Editing a nanobody against the Miro domain of Arabidopsis Mitochondrial Rho GTPase 3

The surface this nanobody covers consists of two helical stretches and their neighboring loops, where hydrophobic side chains lie beside acidic ones. It belongs to the Miro domain of Mitochondrial Rho GTPase 3 from Arabidopsis thaliana. All structures and effects on binding described here are computed, not measured.

Target sequence: PKPIRIVVVGEKGSGKSSLIMAAARNTFHPNIPSLLPYTNLPSEFFPDRIPATVIDTSSRPEDKGKVVKEVRQADAIVLTFAFDRPETLDRLSKYWLPLFRQLEVRVPIIVAGYEVDNKEAYNHFSIEQITSALMKQYREVETSIQWSAQRLDQAKDVLYYAQKAVID

Starting nanobody: DVQLVESGGGLVQAGGSLRLSCAASGFTLSSYIMYWGRQAPGKGREWVSGIFGGSDITYYADSVKGRFTISRDNAKNTLYLQMNNLKPEDTALYYCARSNGDSRAGVYWGQGTQVTVSS

The two are predicted to dock like this:
């Protein structure tokens, strides 16, 4: 079958490339290139056995046109933010979700929250607490998922839920 | 000069209500995610509520959801926390904070305002 196109978007510092590396290569690298090439995940990667192409995007303002083109061709969108960079969260409602509505995006959107340092000594809002009202206002957001470099299985879950949202 | 000045705390009976204010100067409230946090005696800080910068989307800790409401008045550049059905475990020093793009914590200005809930 044709691979599902999963496009990963978000602000600089929101963990886009890190998510792809963590999920696809089961590893975390401190020196990830600014933009990853298309990442093909074979059918064996998912329990549902449907292959996917994961598309990283540039956060540079001059690359907006390229990002819009990828978004228009997406089967699912993963929209990232980072818990330790509040601007990346604020831009979900200020920029990204309104842009998707302007573009009439109908595909499912997974919001992925990146926890850079997953230590229990820090008390913060959970992804559910932050996003529940956002998701009520933006019904196109299918679900929200927290992930961290300490839990590579969480990164895979993000891609799995994006793929599952397309199938279901 | 960025300043945040909290007020409205006090002593209240369990089940009662208080409204906290945070007057902001030196920046525009709606340009940043704003937070309320609290610190109970002998415990670490905990975040209570947040409000998105460019929208009125709000979020809450589970312990206060349904009882507390964060809001802002952009004309007065003032953040509010309406606290209803107060419980003794809500007793804490309450502070407002502004988000910081390069750090996990908001920026805290001022001394906070004490809320004490008697049973």

Residues are numbered sequentially along each chain, not by an antibody scheme. All edits are to the binder, whose antigen-binding loops are CDR1, CDR2 and CDR3.

The first mutant is G53S+Y59M+G101P. In CDR2, the Gly53 backbone hydrogen-bonds to target Asp90, and Tyr59 rests against target Phe125 and Ile130. Gly101 in CDR3 has no lasting partner. Next to the starting design, this mutant is predicted to bind better. Ser53 keeps the backbone bond and adds its own to target Asp90, Met59 retains the tyrosine's partners, and Pro101 meets target Glu87. The added hydrogen bond or a stiffer CDR3 could explain the gain, but the effects cannot be separated. All three edits are carried forward.

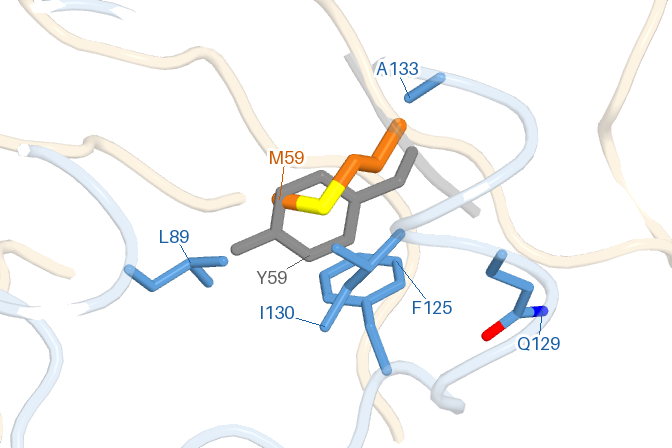
Y59M, with the old side chain gray, the new one orange, and target residues including Phe125 and Ile130 blue. The close-ups each come from a single predicted structure, whose polar contacts are dashed; some don't hold up in repeat predictions, and the text doesn't count them.

In S31K+I57S+R104K, Ser31 of CDR1 only grazes target Asp90 and Lys94, while Ile57 of CDR2 nestles among target Ala133, Leu134, Gln137 and Tyr138. Arg104 of CDR3 forms a salt bridge with target Asp84. With these edits, binding is expected to weaken sharply. Ser57 hydrogen-bonds to target Gln137 but keeps packing only against Leu134, and Lys104 loses the salt bridge while staying near the target's positive Arg85. Either loss could be responsible.

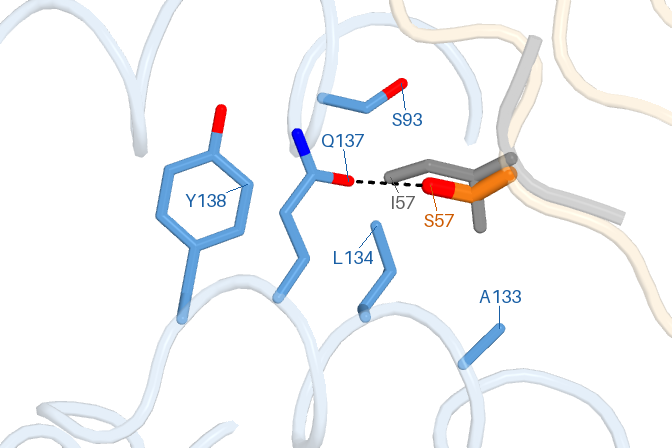
I57S beside target Ala133, Leu134, Gln137 and Tyr138.

F52D+A105V changes Phe52 in CDR2, which lies against target Leu89, Asp90 and Leu134, and Ala105 in CDR3, which touches target Tyr122 and shares a backbone hydrogen bond with target Asp84. Assessed by computation, the mutant binds far less strongly than the best design so far. No reliable complex emerges, so its contacts are unknown. A carboxylate among leucines and beside an aspartate is plausibly costly, though the valine may contribute.

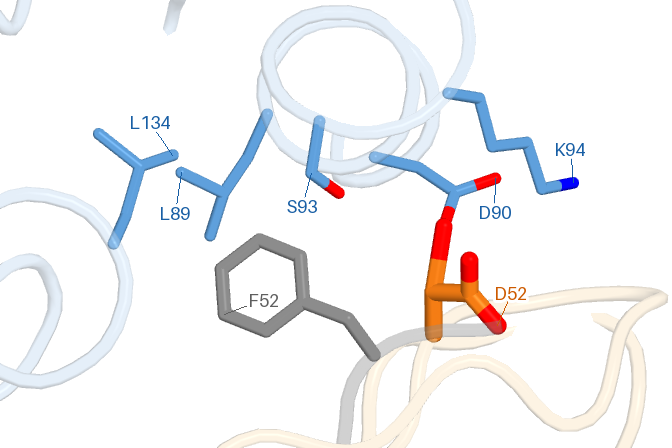
F52D with target Leu89, Asp90 and Leu134.

G50Y+S55L+A105N alters Ala105 again, along with two CDR2 residues: Gly50, which brushes target Phe125, and Ser55, which hydrogen-bonds to target Ser93. The prediction classes it as strongly affinity-reducing. The nanobody docks differently, with Tyr50 against target Pro86 and bonded to the Ala121 backbone, Leu55 on target Leu89, Ser93 and Leu134, and Asn105 disengaged. The original orientation may lack room for the added bulk.

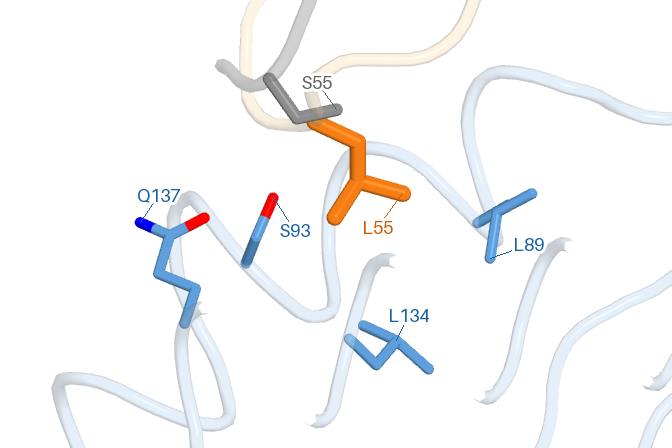
S55L near target Leu89, Ser93 and Leu134, with the old binder overlaid on the new pose.

S31D+A105N pairs the lightly engaged Ser31 with Ala105, the neighbor of target Asp84 and Tyr122. Next to the best design so far, it is predicted to bind about equally well. Asp31 skims target Lys94, and Asn105 keeps the backbone bond while touching target Asp84, Ala121 and Tyr122. Binder Ile33 and Phe52 lose some packing, perhaps offsetting that. The edits are not kept.

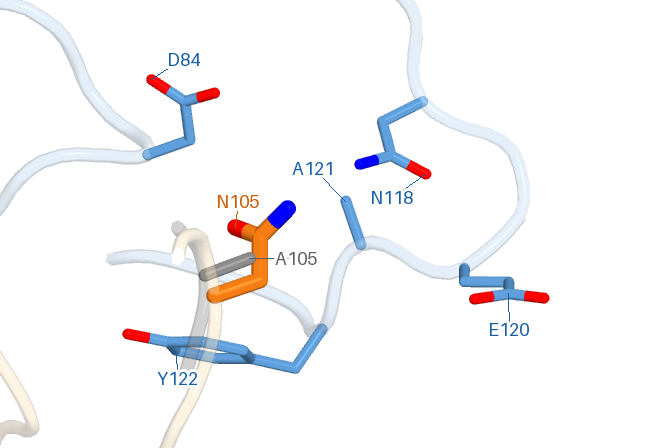
A105N with target Asp84, Ala121 and Tyr122.

F52Y+T58W+P101H edits Phe52, seated on target Leu89 and Leu134, Thr58 of CDR2, just reaching target Ala133, and Pro101, against target Glu87. When these are applied, predicted binding weakens greatly. The binder cannot be placed with certainty, so no contacts explain the drop. Each replacement is larger, making crowding one possibility.

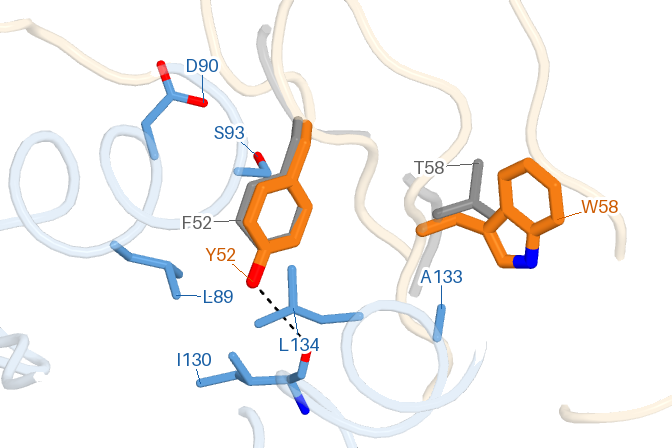
F52Y+T58W with target Leu89, Asp90, Ala133 and Leu134.

S30N+S31D+N100D concerns the rim, where Ser30 of CDR1 and Asn100 of CDR3 have no regular partners and Ser31 makes only glancing contact. As modelled, the mutant binds about as strongly as the best design so far, and it is set aside. Asn30 stays free, Asp31 remains marginal, and Asp100 just reaches target Pro86. These side chains probably remain mostly in water.

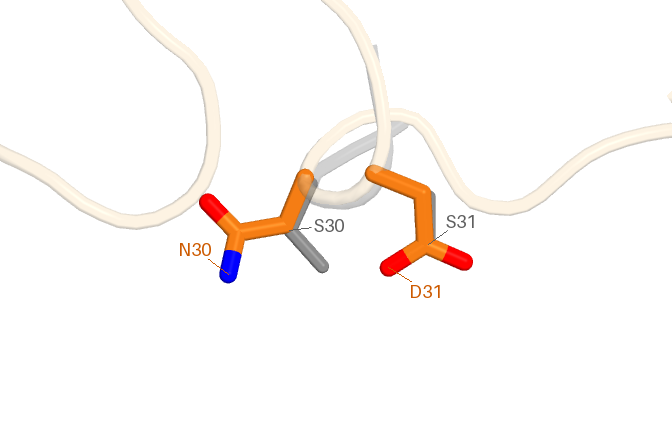
S30N+S31D, with no target residue near enough to draw.

I33H+R104Y replaces Ile33 of CDR1, which sits on target Pro86, Leu89 and Asp90, and Arg104, the salt-bridge partner of target Asp84. Its computed class is strongly affinity-reducing. No trustworthy binding geometry results. A polar ring may suit the hydrophobic seat poorly, and tyrosine cannot form a salt bridge, but neither cause is isolated.

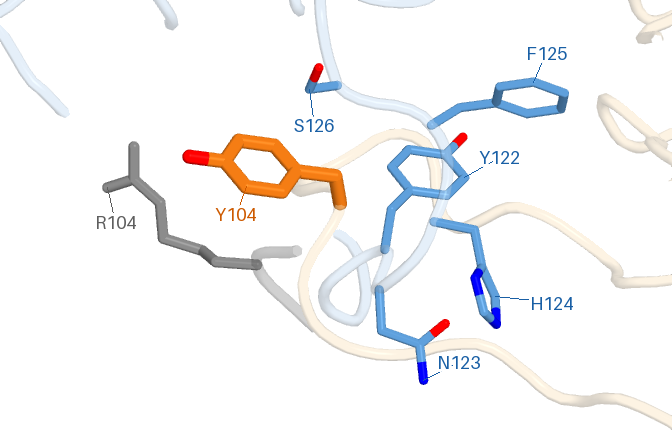
R104Y near target Tyr122, Asn123, His124 and Phe125, with the old binder overlaid on the new pose.

S31D+I33L+A105N combines the earlier edits of Ser31 and Ala105 with a change to Ile33, over target Pro86, Leu89 and Asp90. Next to the best design so far, this mutant is predicted to bind better. Leu33 keeps the same partners, the backbones of Asp31 and Asn105 bond to target Lys94 and Asp84 respectively, and binder Tyr35 gains contact with target Pro86. Because S31D+A105N alone is neutral, I33L makes the difference in this combination, possibly because leucine branches farther from the backbone and fits more comfortably. All three edits are carried forward.

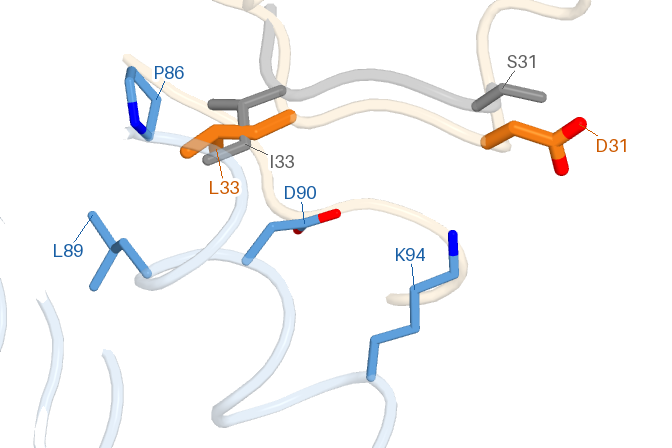
S31D+I33L with target Pro86, Leu89, Asp90 and Lys94.

S30N+M59Y+S99T changes the unengaged Ser30, Met59 on target Phe125 and Ile130, and Ser99 of CDR3 on target Pro86. With these edits, binding is expected to persist essentially unchanged. Tyr59 keeps those partners and adds target Gln129, while Thr99 still meets target Pro86. The replacements seem to do the same jobs, and none is adopted.

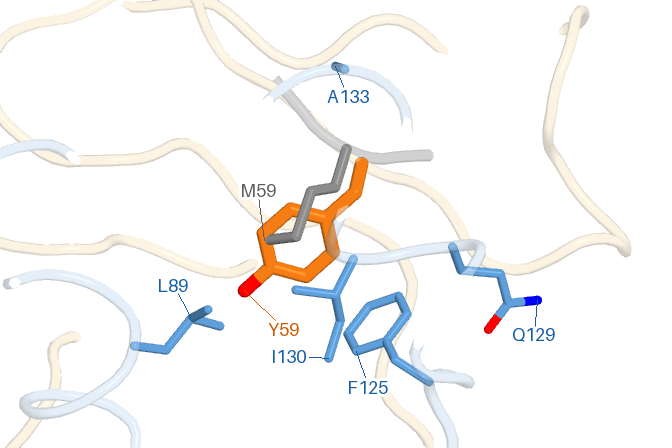
M59Y with target Phe125, Gln129 and Ile130.

M59Y+N105D again replaces Met59, now alongside Asn105, whose backbone bonds to target Asp84. In the computed comparison, it binds about as strongly as the best design so far, which stays in place. Tyr59 covers target Phe125 and Ile130, and Asp105 shifts its backbone bond to target Tyr122, apparently an even exchange.

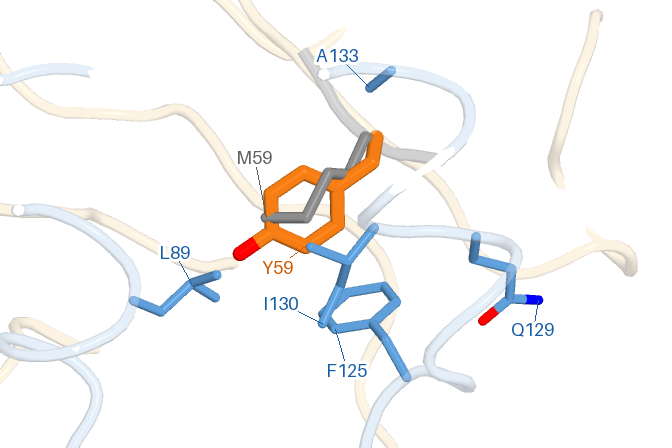
M59Y among target Leu89, Phe125 and Ile130.

L33V+N105Y edits Leu33, on target Pro86, Leu89 and Asp90, and Asn105, beside target Asp84. The mutant is predicted to be strongly affinity-reducing. Val33 retains only target Asp90. Tyr105 reaches widely, touching target Phe83, Asp84, Lys119 and His124 and hydrogen-bonding to Glu115 and the Asp117 backbone. These extra contacts do not rescue it: valine may be too short for its seat, and the large ring may disturb the fit.

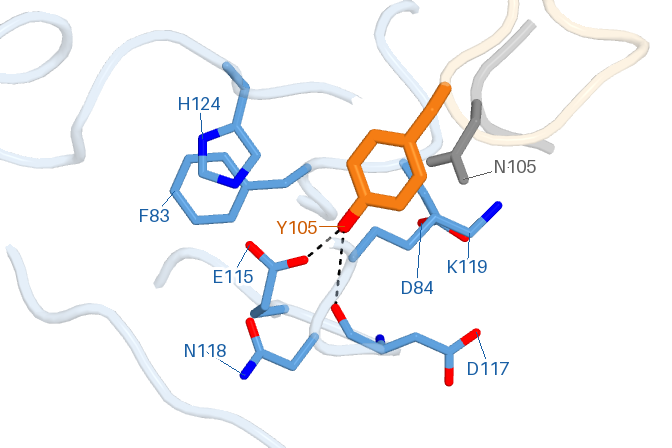
N105Y with target Phe83, Asp84, Glu115, Lys119 and His124.

S99W+N105F puts aromatic rings in place of Ser99, on target Pro86, and Asn105, bonded to target Asp84. When they are introduced, modelled binding weakens. Trp99 covers target Pro86 and Glu87, and Phe105 touches target Asp84 and Tyr122 without the backbone bond. Binder Leu33, Trp47 and Ile57 each lose some packing, suggesting that the rings nudge the interface out of place.

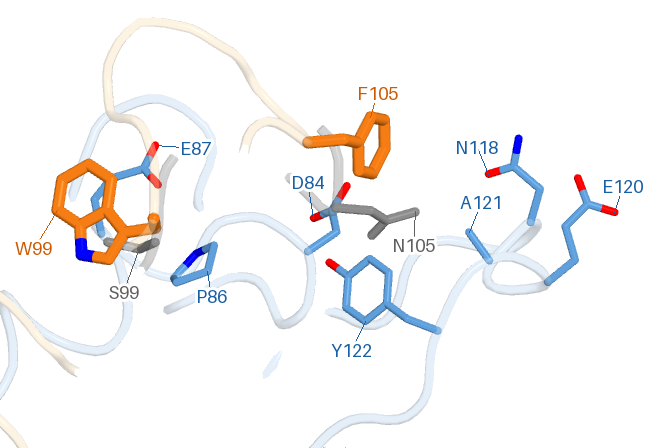
S99W+N105F with target Asp84, Pro86, Glu87 and Tyr122.

T58S+M59Y changes Thr58, at the edge of target Ala133, and Met59, against target Phe125 and Ile130. By prediction, it binds about as strongly as the best design so far, and it is not retained. Both new residues keep their predecessors' contacts. The repeated neutrality of mutants restoring tyrosine suggests that methionine contributes little to the first mutant's gain.

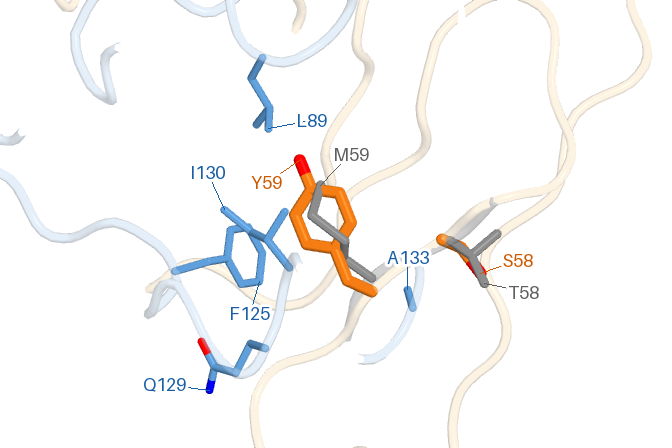
T58S+M59Y with target Phe125, Ile130 and Ala133.

N100D+D102E edits Asn100 and Asp102 in CDR3, neither of which consistently meets the target. Its predicted class is affinity-enhancing, and both edits are kept. The new residues also stay clear of the target, and binder Asn105 even loses its backbone bond to target Asp84. The contacts do not explain the gain, though altered loop shape or charge might.

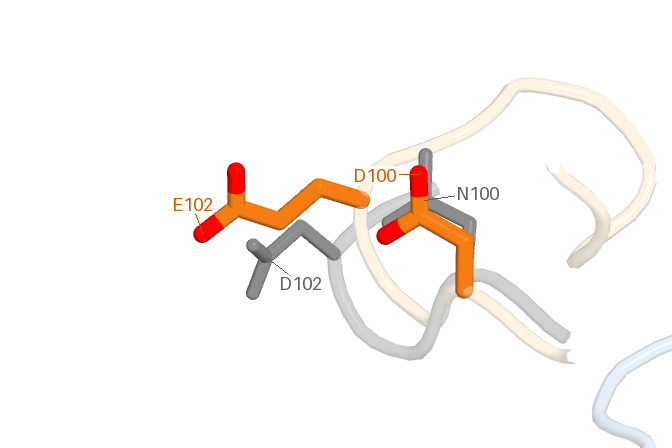
N100D+D102E, with no target residue near enough to draw.

The best design overall is S31D+I33L+G53S+Y59M+N100D+G101P+D102E+A105N. It is predicted to bind far better than the starting nanobody, with a confidently modelled interface.

Final sequence: DVQLVESGGGLVQAGGSLRLSCAASGFTLSDYLMYWGRQAPGKGREWVSGIFSGSDITMYADSVKGRFTISRDNAKNTLYLQMNNLKPEDTALYYCARSDPESRNGVYWGQGTQVTVSS

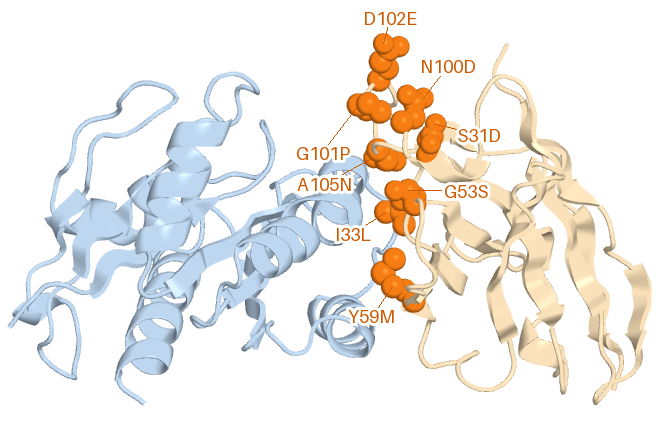
The final complex, with the target pale blue, the binder pale orange, and side chains that differ from the start as orange spheres.

The predictions favor a binder with a well-fitted hydrophobic center: leucine at position 33 over target Pro86 and Leu89, phenylalanine at 52 against target Leu89 and Leu134, and isoleucine at 57 along target Ala133 to Tyr138. Either methionine or tyrosine at 59 covers target Phe125, alongside the binder's unedited Tyr35 and Trp47. Around this center, the favored design has Ser53 hydrogen-bonding to target Asp90, Pro101 against target Glu87, a retained Arg104, and acidic residues at 100 and 102, although none of these is tested alone.

Binder positions 30 and 31 tolerate small polar replacements, and 105 accepts alanine, asparagine or aspartate. The predictions disfavor combinations that shrink the side chains at 33, 52 or 57 or make them polar, and those that put large rings at 50, 58, 99 or 105, even when the rings make new contacts.